# Reading a minibinder interface, one side chain at a time

The surface we are looking at belongs to a bacterial DUF5615 domain-containing protein. On one side, a helix displays aliphatic side chains among polar and charged ones. On the other, a strand near the end of the chain offers a phenylalanine and backbone groups available for hydrogen bonding, with a loop proline close by. An 89-residue minibinder covers this surface with its second and third helices.

Here is the target, which may be one domain of the full protein: MQIRLLLDEDVHATLAQALCKRGFDAVHIQEIHRKGYSDREQLEFAVTQGRCLLSFNVRDFVILHNEFVARTQEHCGVLVSPQLPIGETLRRVLVVLNTRTAEQLQNQLQFL

And here is the starting binder: QSRKRRKLLKRLLKEIRRAIAEFERIYKANGNEVSSETANRYLVIGYASVDKADIDFDRGMELVYGEAKNAYEAVMFLLEFVEEQLLAA

Computed backbone of the complex, before any changes:
């Protein structure tokens, strides 16, 4: 199945629109009024929506992913990157969207 | 809890050394190449140890994103850094 994305609040606000213009399903946290929730709350929300979470907060999501694994708690994938310019971020995200499936990202943390 | 921490660090060191040996074996078996998927698996292992042993995460990021020029270097720089930190602790 095609990957559906939820972009964390630290990701470029306009990246979701750029992905949507290219035919992908991406929503930014700002669009759904969820700024201010914890990383755990955001990842759990992404699971309820069947969405892979993209964040620039590598450290916190590596920690959270490890906690999920330890507790046998599932998620729909996490993509992490240090902060990059929007063009490079778009390029790296498109590689994932064009080469991986939602099933392949299930319970995986992937570095962009 | 000095004894508990020492046991943790010993376990992590063993795991990291095993990961290095496994990664090198895969690399050589594939003609000195490694897929991004395989490299990602070993990066996750390395950063799990960075977290558990309270190792300098930002230094790990510099090695992987700043200094490494390819997937092999990203994995080896991170795992060897973690090994060095565990030995020094």
């Amino acid at each position: 199945m095609q990957i559906r994305l939820l972009l964390d609040e630290d990701v470029h606000a306009t990246l979701a629109q750029a992905l949507c213009k290219r035919g992908f399903d991406a929503v930014h946290i700002q669009e759904i009024h969820r700024k201010g929730y914890s990383d755990r709350e955001q990842l759990e929300f992404a699971v309820t929506q069947g969405r892979c979470l993209l964040s620039f907060n590598v450290r916190d999501f590596v920690i959270l992913h490890n906690e999920f694994v330890a507790r046998t708690q599932e998620h729909c994938g996490v993509l992490v990157s240090p902060q990059l310019p929007i063009g490079e971020t778009l390029r790296r995200v498109l590689v994932v969207l064009n080469t991986r499936t939602a099933e392949q990202l299930q319970n995986q943390l992937q570095f962009l | 809890q000095s004894r508990k921490r020492r046991k943790l660090l010993k376990r992590l060191l063993k795991e990291i050394r095993r990961a290095i040996a496994e990664f090198e074996r895969i690399y050589k078996a594939n003609g000195n190449e490694v897929s991004s998927e395989t490299a990602n698996r070993y990066l996750v292992i390395g950063y799990a140890s960075v977290d558990k042993a309270d190792i300098d995460f930002d230094r790990g990021m510099e090695l992987v994103y700043g200094e490494a020029k390819n997937a092999y270097e990203a994995v080896m720089f991170l795992l060897e850094f973690v090994e060095e930190q565990l030995l020094a602790a």

Every structure we discuss is computed, and every effect on binding is judged from those predictions rather than measured.

At the start, binder helix 2 puts N40, L43 and Y47 against the target's strand and D51 against its helix. Binder helix 3 lays F57, M61 and Y65 across a patch running from target V58 and R59 to P82 and L112. Each design makes one substitution in the reference, meaning the best design so far, and is compared with it. A substitution carries forward only when its design becomes the new reference.

## Helix 4 and the target's terminal strand

We begin with A71Y, in binder helix 4, where the alanine has no lasting contact with the target. The design ranks about level with the reference. Tyrosine finds no steady partner either, so the added ring probably sits too far from the target to matter.

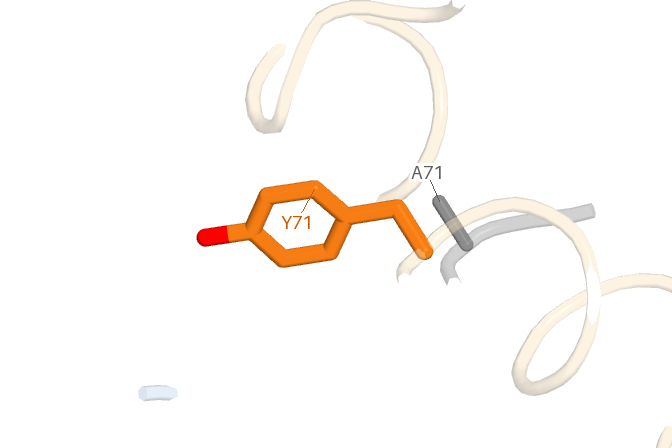
A71Y, with no target residue near enough to draw; close-ups show the old side chain in gray, the new one in orange and any target residues in blue. These views use one predicted model apiece and draw its polar contacts as dashes; the description keeps to bonds found in a majority of the models.

Now take N40W, in helix 2. The asparagine hydrogen-bonds to the backbone of target L109 and F111 and rests against Q110. This design ranks far lower, and the prediction cannot place the binder with confidence. A small amide can both donate and accept hydrogen bonds along a strand. Tryptophan cannot reproduce that pattern, and its bulk probably crowds the site.

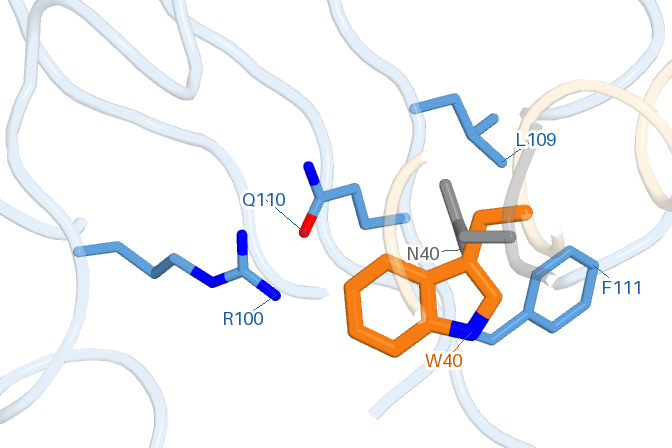
N40W beside target R100, L109, Q110 and F111.

Y65L changes a helix 3 tyrosine that lies against target P82 and hydrogen-bonds to the backbone of L112. The substitution is expected to reduce affinity sharply. No reliable binding arrangement emerges, so we have to reason from the old contacts. Leucine remains hydrophobic, but it has neither a flat ring to lay on proline nor a hydroxyl to offer the backbone. Either loss could be responsible.

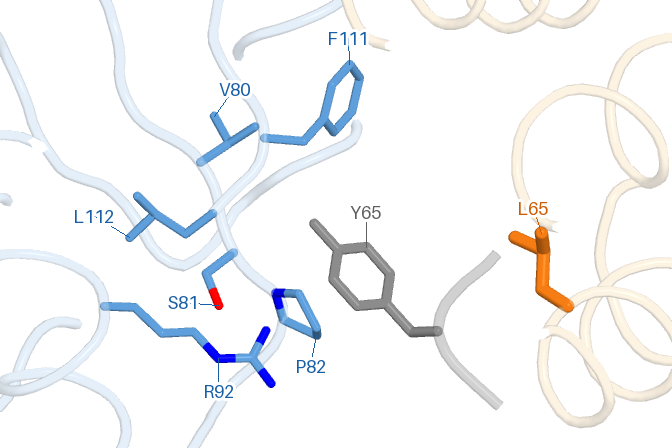
Y65L laid onto the earlier design's pose, with target V80, S81, P82, R92, F111 and L112.

Back in helix 2, L43I swaps a leucine that touches target F111 for its isomer. The design falls far down the ranking, and its position on the target becomes uncertain. Since size and hydrophobicity hardly change, shape is the likely cause. Isoleucine branches next to the backbone, which may keep it from meeting the phenylalanine as leucine does.

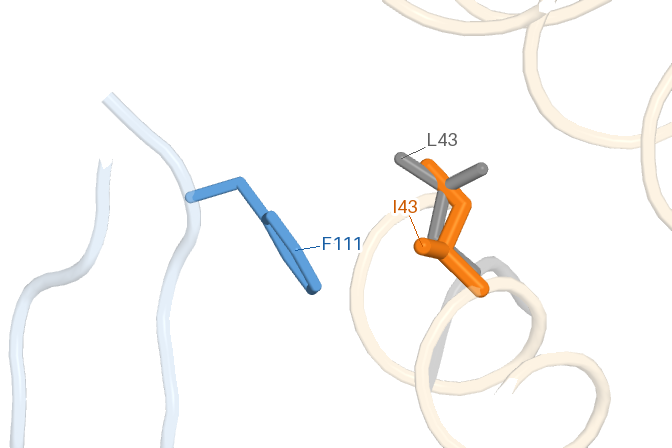
L43I next to target F111.

One turn along, Y47F removes the hydroxyl from a tyrosine that also leans on target F111. This design ranks far higher and becomes the reference. The ring keeps its contact with F111, while elsewhere binder E37 gains a salt bridge to target R100 and binder Y65 settles against target L112. A plausible reading is that the hydroxyl is costly to bury without a hydrogen-bond partner, and that removing it lets the whole binder seat better.

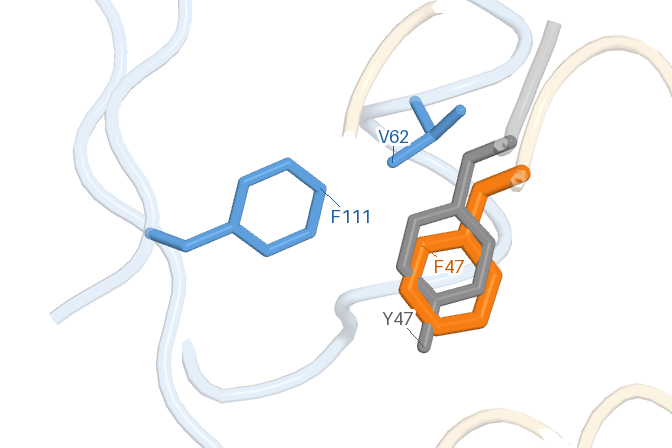
Y47F with target V62 and F111.

## The patch at target V58 and R59, and the interface margins

With F47 in place, we turn to F57E in binder helix 3. The phenylalanine lies across target V58 and R59. Predicted affinity drops steeply. The glutamate does form a salt bridge with R59, but the binder adopts a different pose. Apparently that charge pair cannot replace a ring able to cover both the valine and the arginine's long side chain.

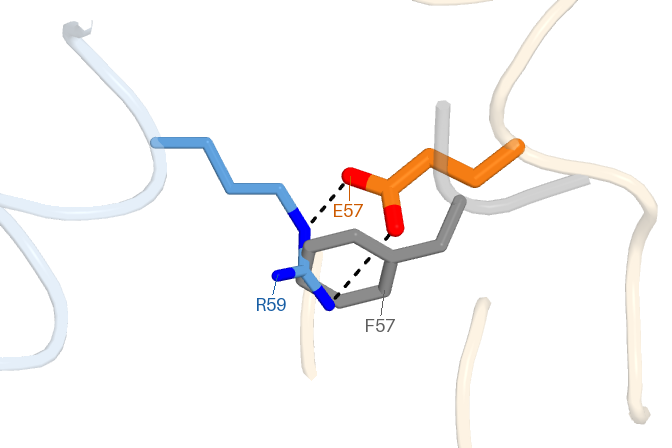
F57E and target R59, with the old binder laid onto the new pose.

F57D puts a shorter acid in place of the same ring on target V58 and R59. It ranks far below the reference, with no dependable placement of the binder. Aspartate offers very little nonpolar surface and is a poor helix former, and both properties may count against it.

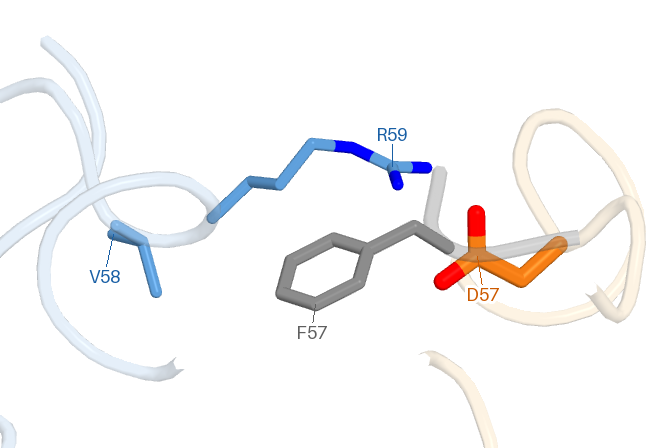
F57D superimposed on the earlier design's pose, beside target V58 and R59.

What about F57L, which offers target V58 and R59 an aliphatic side chain instead of the ring? It is expected to reduce affinity greatly, and the modelled complex is too uncertain to read. Hydrophobicity alone therefore seems insufficient here. The reach and flat face of phenylalanine probably matter as well.

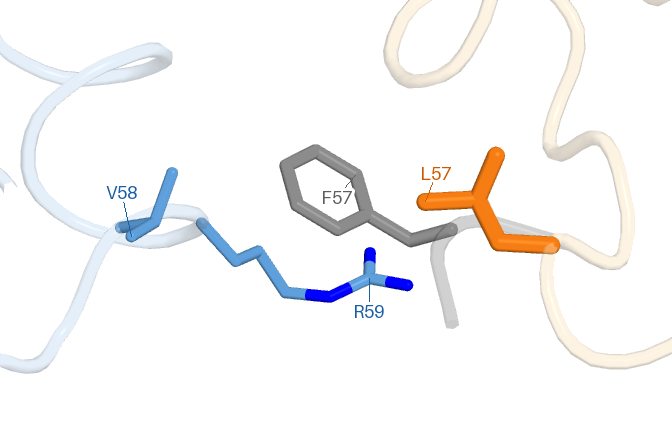
F57L laid onto the earlier design's pose, with target V58 and R59.

Near the start of helix 2, E37Q neutralizes the glutamate that pairs with target R100. The ranking is essentially unchanged. Glutamine only grazes the arginine, so the salt bridge goes at little apparent cost, perhaps because water competes for both charges. This also suggests that the bridge is not the main reason for the gain from Y47F.

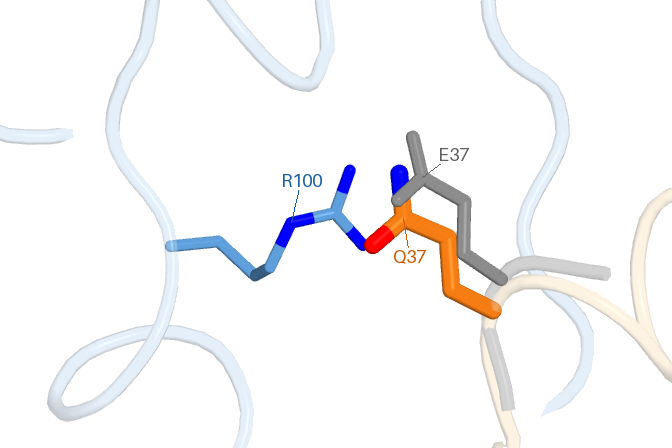
E37Q alongside target R100.

I55L alters the binder loop between helices 2 and 3, where isoleucine makes no persistent target contact. This design roughly ties with the reference. Leucine does not engage the target either. Binder Y65 loses its packing against target L112, which suggests that this particular contact can come and go with little consequence.

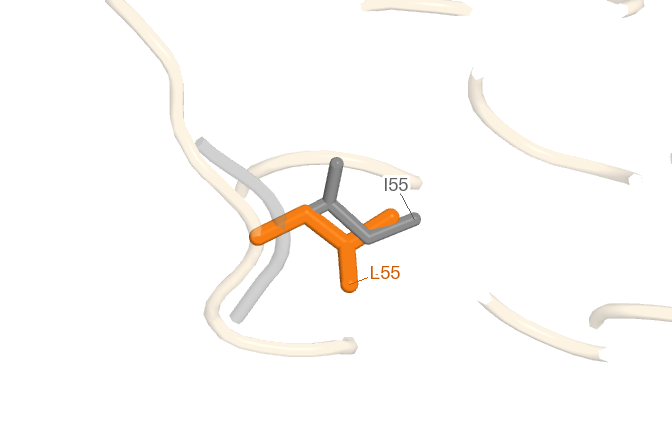
I55L, with no target residue close enough to show.

F57T replaces the ring over target V58 and R59 with a small, branched, polar side chain. The result ranks far lower. The binder sits differently, and the threonine has no stable contact with the target. It is probably too short to fill the space that phenylalanine occupies.

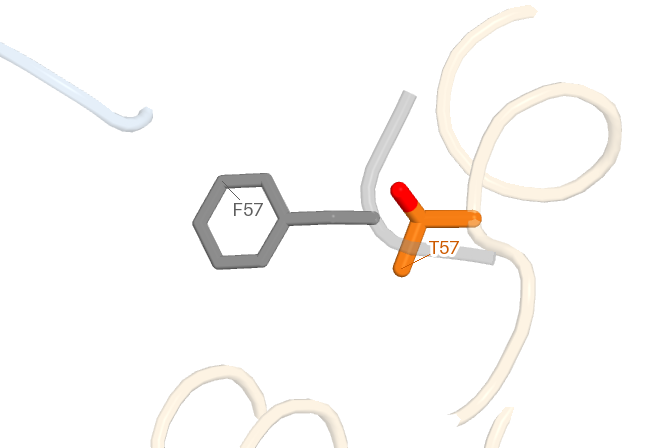
F57T with the old binder laid onto the new pose and no target residue near enough to draw.

## Between the target's helix and strand

A48S adds a hydroxyl to a helix 2 alanine that only brushes target V62 and N66. The design ranks higher, so the reference now carries both F47 and S48. The serine hydrogen-bonds to target N66. Binder D51 also gains a hydrogen bond to N66, and binder F47 now packs against target V62, while the salt bridge from binder E37 to target R100 is lost. A small polar group likely suits the asparagine's amide without crowding the neighboring nonpolar contacts.

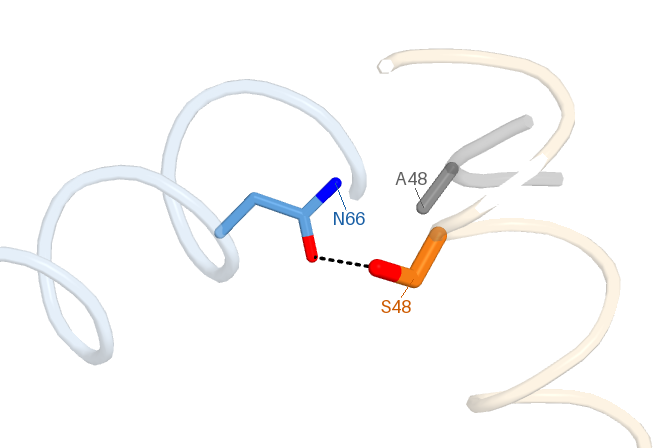
A48S next to target N66.

On this new background we revisit F57L, with the phenylalanine now touching target V62 as well as V58 and R59. The design ranks far below the reference, and the prediction settles on no trustworthy pose. The added hydrogen bonds along helix 2 apparently cannot make up for losing the ring.

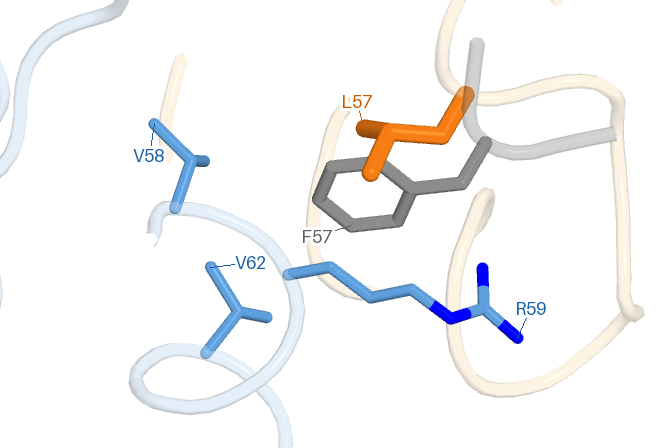
F57L with target V58, R59 and V62.

M61Q changes a helix 3 methionine that spans target V58 and P82. Expected affinity stays about where it is. Glutamine touches the same residues, presumably because it has a similar length and flexibility. This position seems to tolerate a polar tip, but with no clear gain, methionine stays.

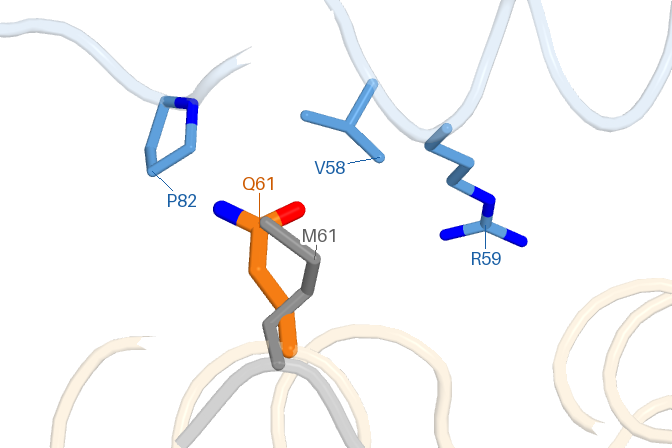
M61Q among target V58, R59 and P82.

N40D turns the binder's amide into an acid of nearly the same shape. In the current reference, the asparagine hydrogen-bonds to the backbone of target L109 and F111, and both touches and hydrogen-bonds to Q110. The design ranks lower. Aspartate lies against Q110 and F111 and keeps the backbone bond to F111, but the bonds to L109 and Q110 disappear.

Farther away, binder V44 meets target H65, binder D51 trades its bond with target N66 for a salt bridge with R59, and binder F57 leaves target V62. The likely origin is that a carboxylate cannot donate hydrogen bonds as an amide does. Together with N40W, this suggests that the strand selects for both size and bonding pattern.

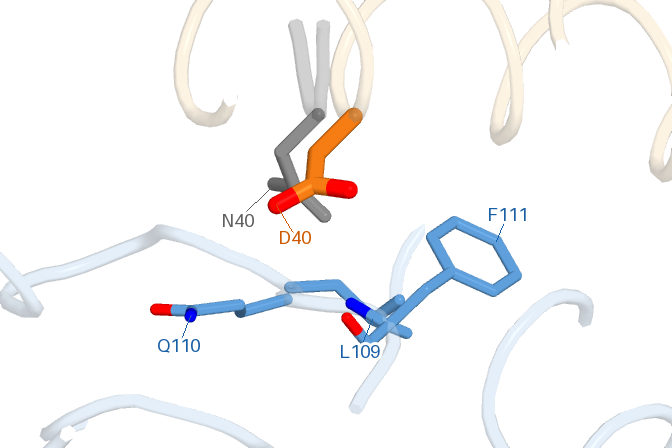
N40D against target L109, Q110 and F111.

At the far end of helix 2, D51T replaces an aspartate that contacts target I63 and hydrogen-bonds to N66. The substitution is expected to enhance affinity, and it joins F47 and S48 in the reference. Threonine gives up that hydrogen bond and nestles against target V62 and I63. Its methyl group probably suits this aliphatic patch better than a charge that has to shed water to approach it.

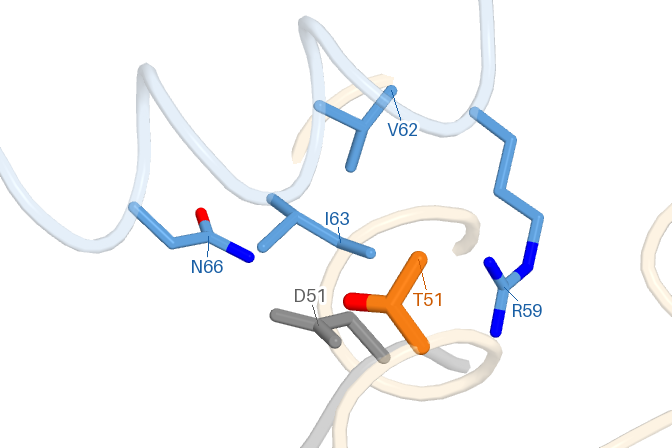
D51T with target R59, V62, I63 and N66.

## The periphery of the interface

R18E reverses a charge in binder helix 1, where the arginine has no regular partner on the target. The design ranks much the same as the reference. Glutamate has no such partner either, and any longer-range electrostatic effect appears too small to register.

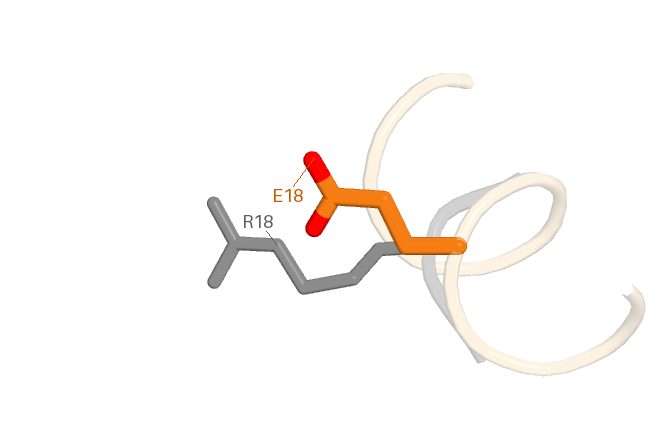
R18E, with no target residue within drawing range.

V50I enlarges a helix 2 valine that neighbors binder T51 but has no sustained contact with the target. We see no appreciable change in rank. The extra carbon brings no steady contact, probably because the turn of the helix points this side chain away from the surface its neighbor touches.

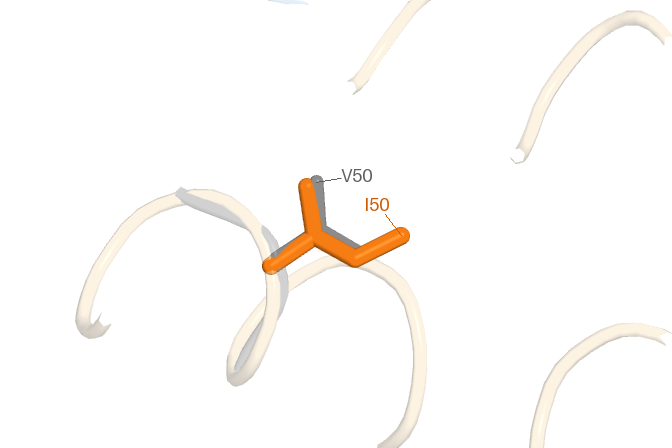
V50I, with no target residue close enough to appear.

E37D shortens a glutamate that, in this reference, only skims target R100. The design holds about even, and the reference stays. Aspartate does form a salt bridge with R100. Recall that E37Q removes such a bridge with equally little effect, so this charge pair seems to contribute little in either direction.

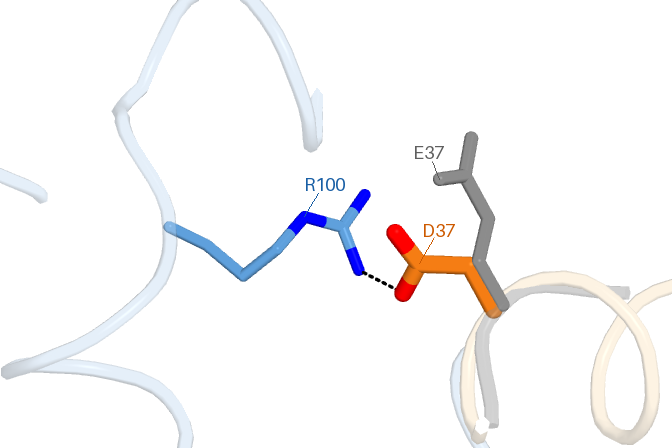
E37D beside target R100.

## The whole interface

The best design of the series carries Y47F, A48S and D51T. It ranks far higher than the start, and its interface is predicted with confidence.

Its sequence is: QSRKRRKLLKRLLKEIRRAIAEFERIYKANGNEVSSETANRYLVIGFSSVTKADIDFDRGMELVYGEAKNAYEAVMFLLEFVEEQLLAA

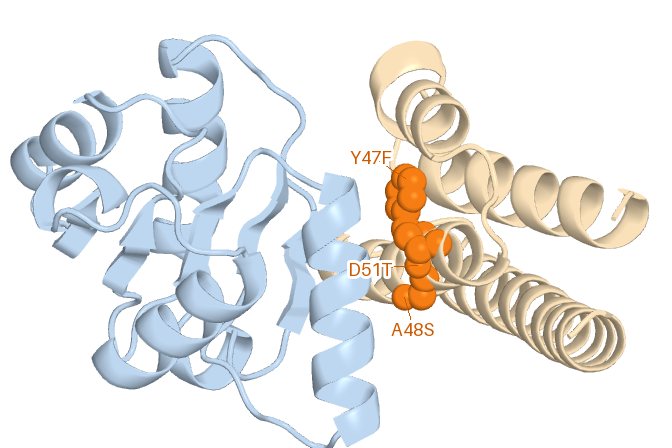
The whole final complex, with the target in pale blue, the binder in pale orange and the side chains that differ from the start as orange spheres.

So what does this target want from a binder? Along its terminal strand, the predictions favor asparagine at binder position 40, hydrogen-bonding to target Q110 and the backbone of L109 and F111. Around target F111, they favor closely fitted nonpolar side chains: leucine over isoleucine at binder position 43, and phenylalanine over tyrosine at 47. Binder V44 completes that cluster, although no design tests it.

Along the target's helix, they favor small, neutral residues, with serine at binder position 48 bonding to target N66 and threonine at 51 meeting target V62 and I63. On binder helix 3, they favor aromatic rings: F57 over target V58, R59 and V62, and Y65 against target P82 and L112. Between those rings, binder position 61 accepts methionine or glutamine.

The predictions argue against bulk or an acid at binder position 40, leucine at 65, and acidic, small polar or aliphatic replacements at 57. They are largely indifferent to the substitutions tried outside the contact surface and to a salt bridge with target R100. What they favor overall is well-fitted nonpolar packing, supported by neutral hydrogen-bonding groups placed where the target has a partner for them.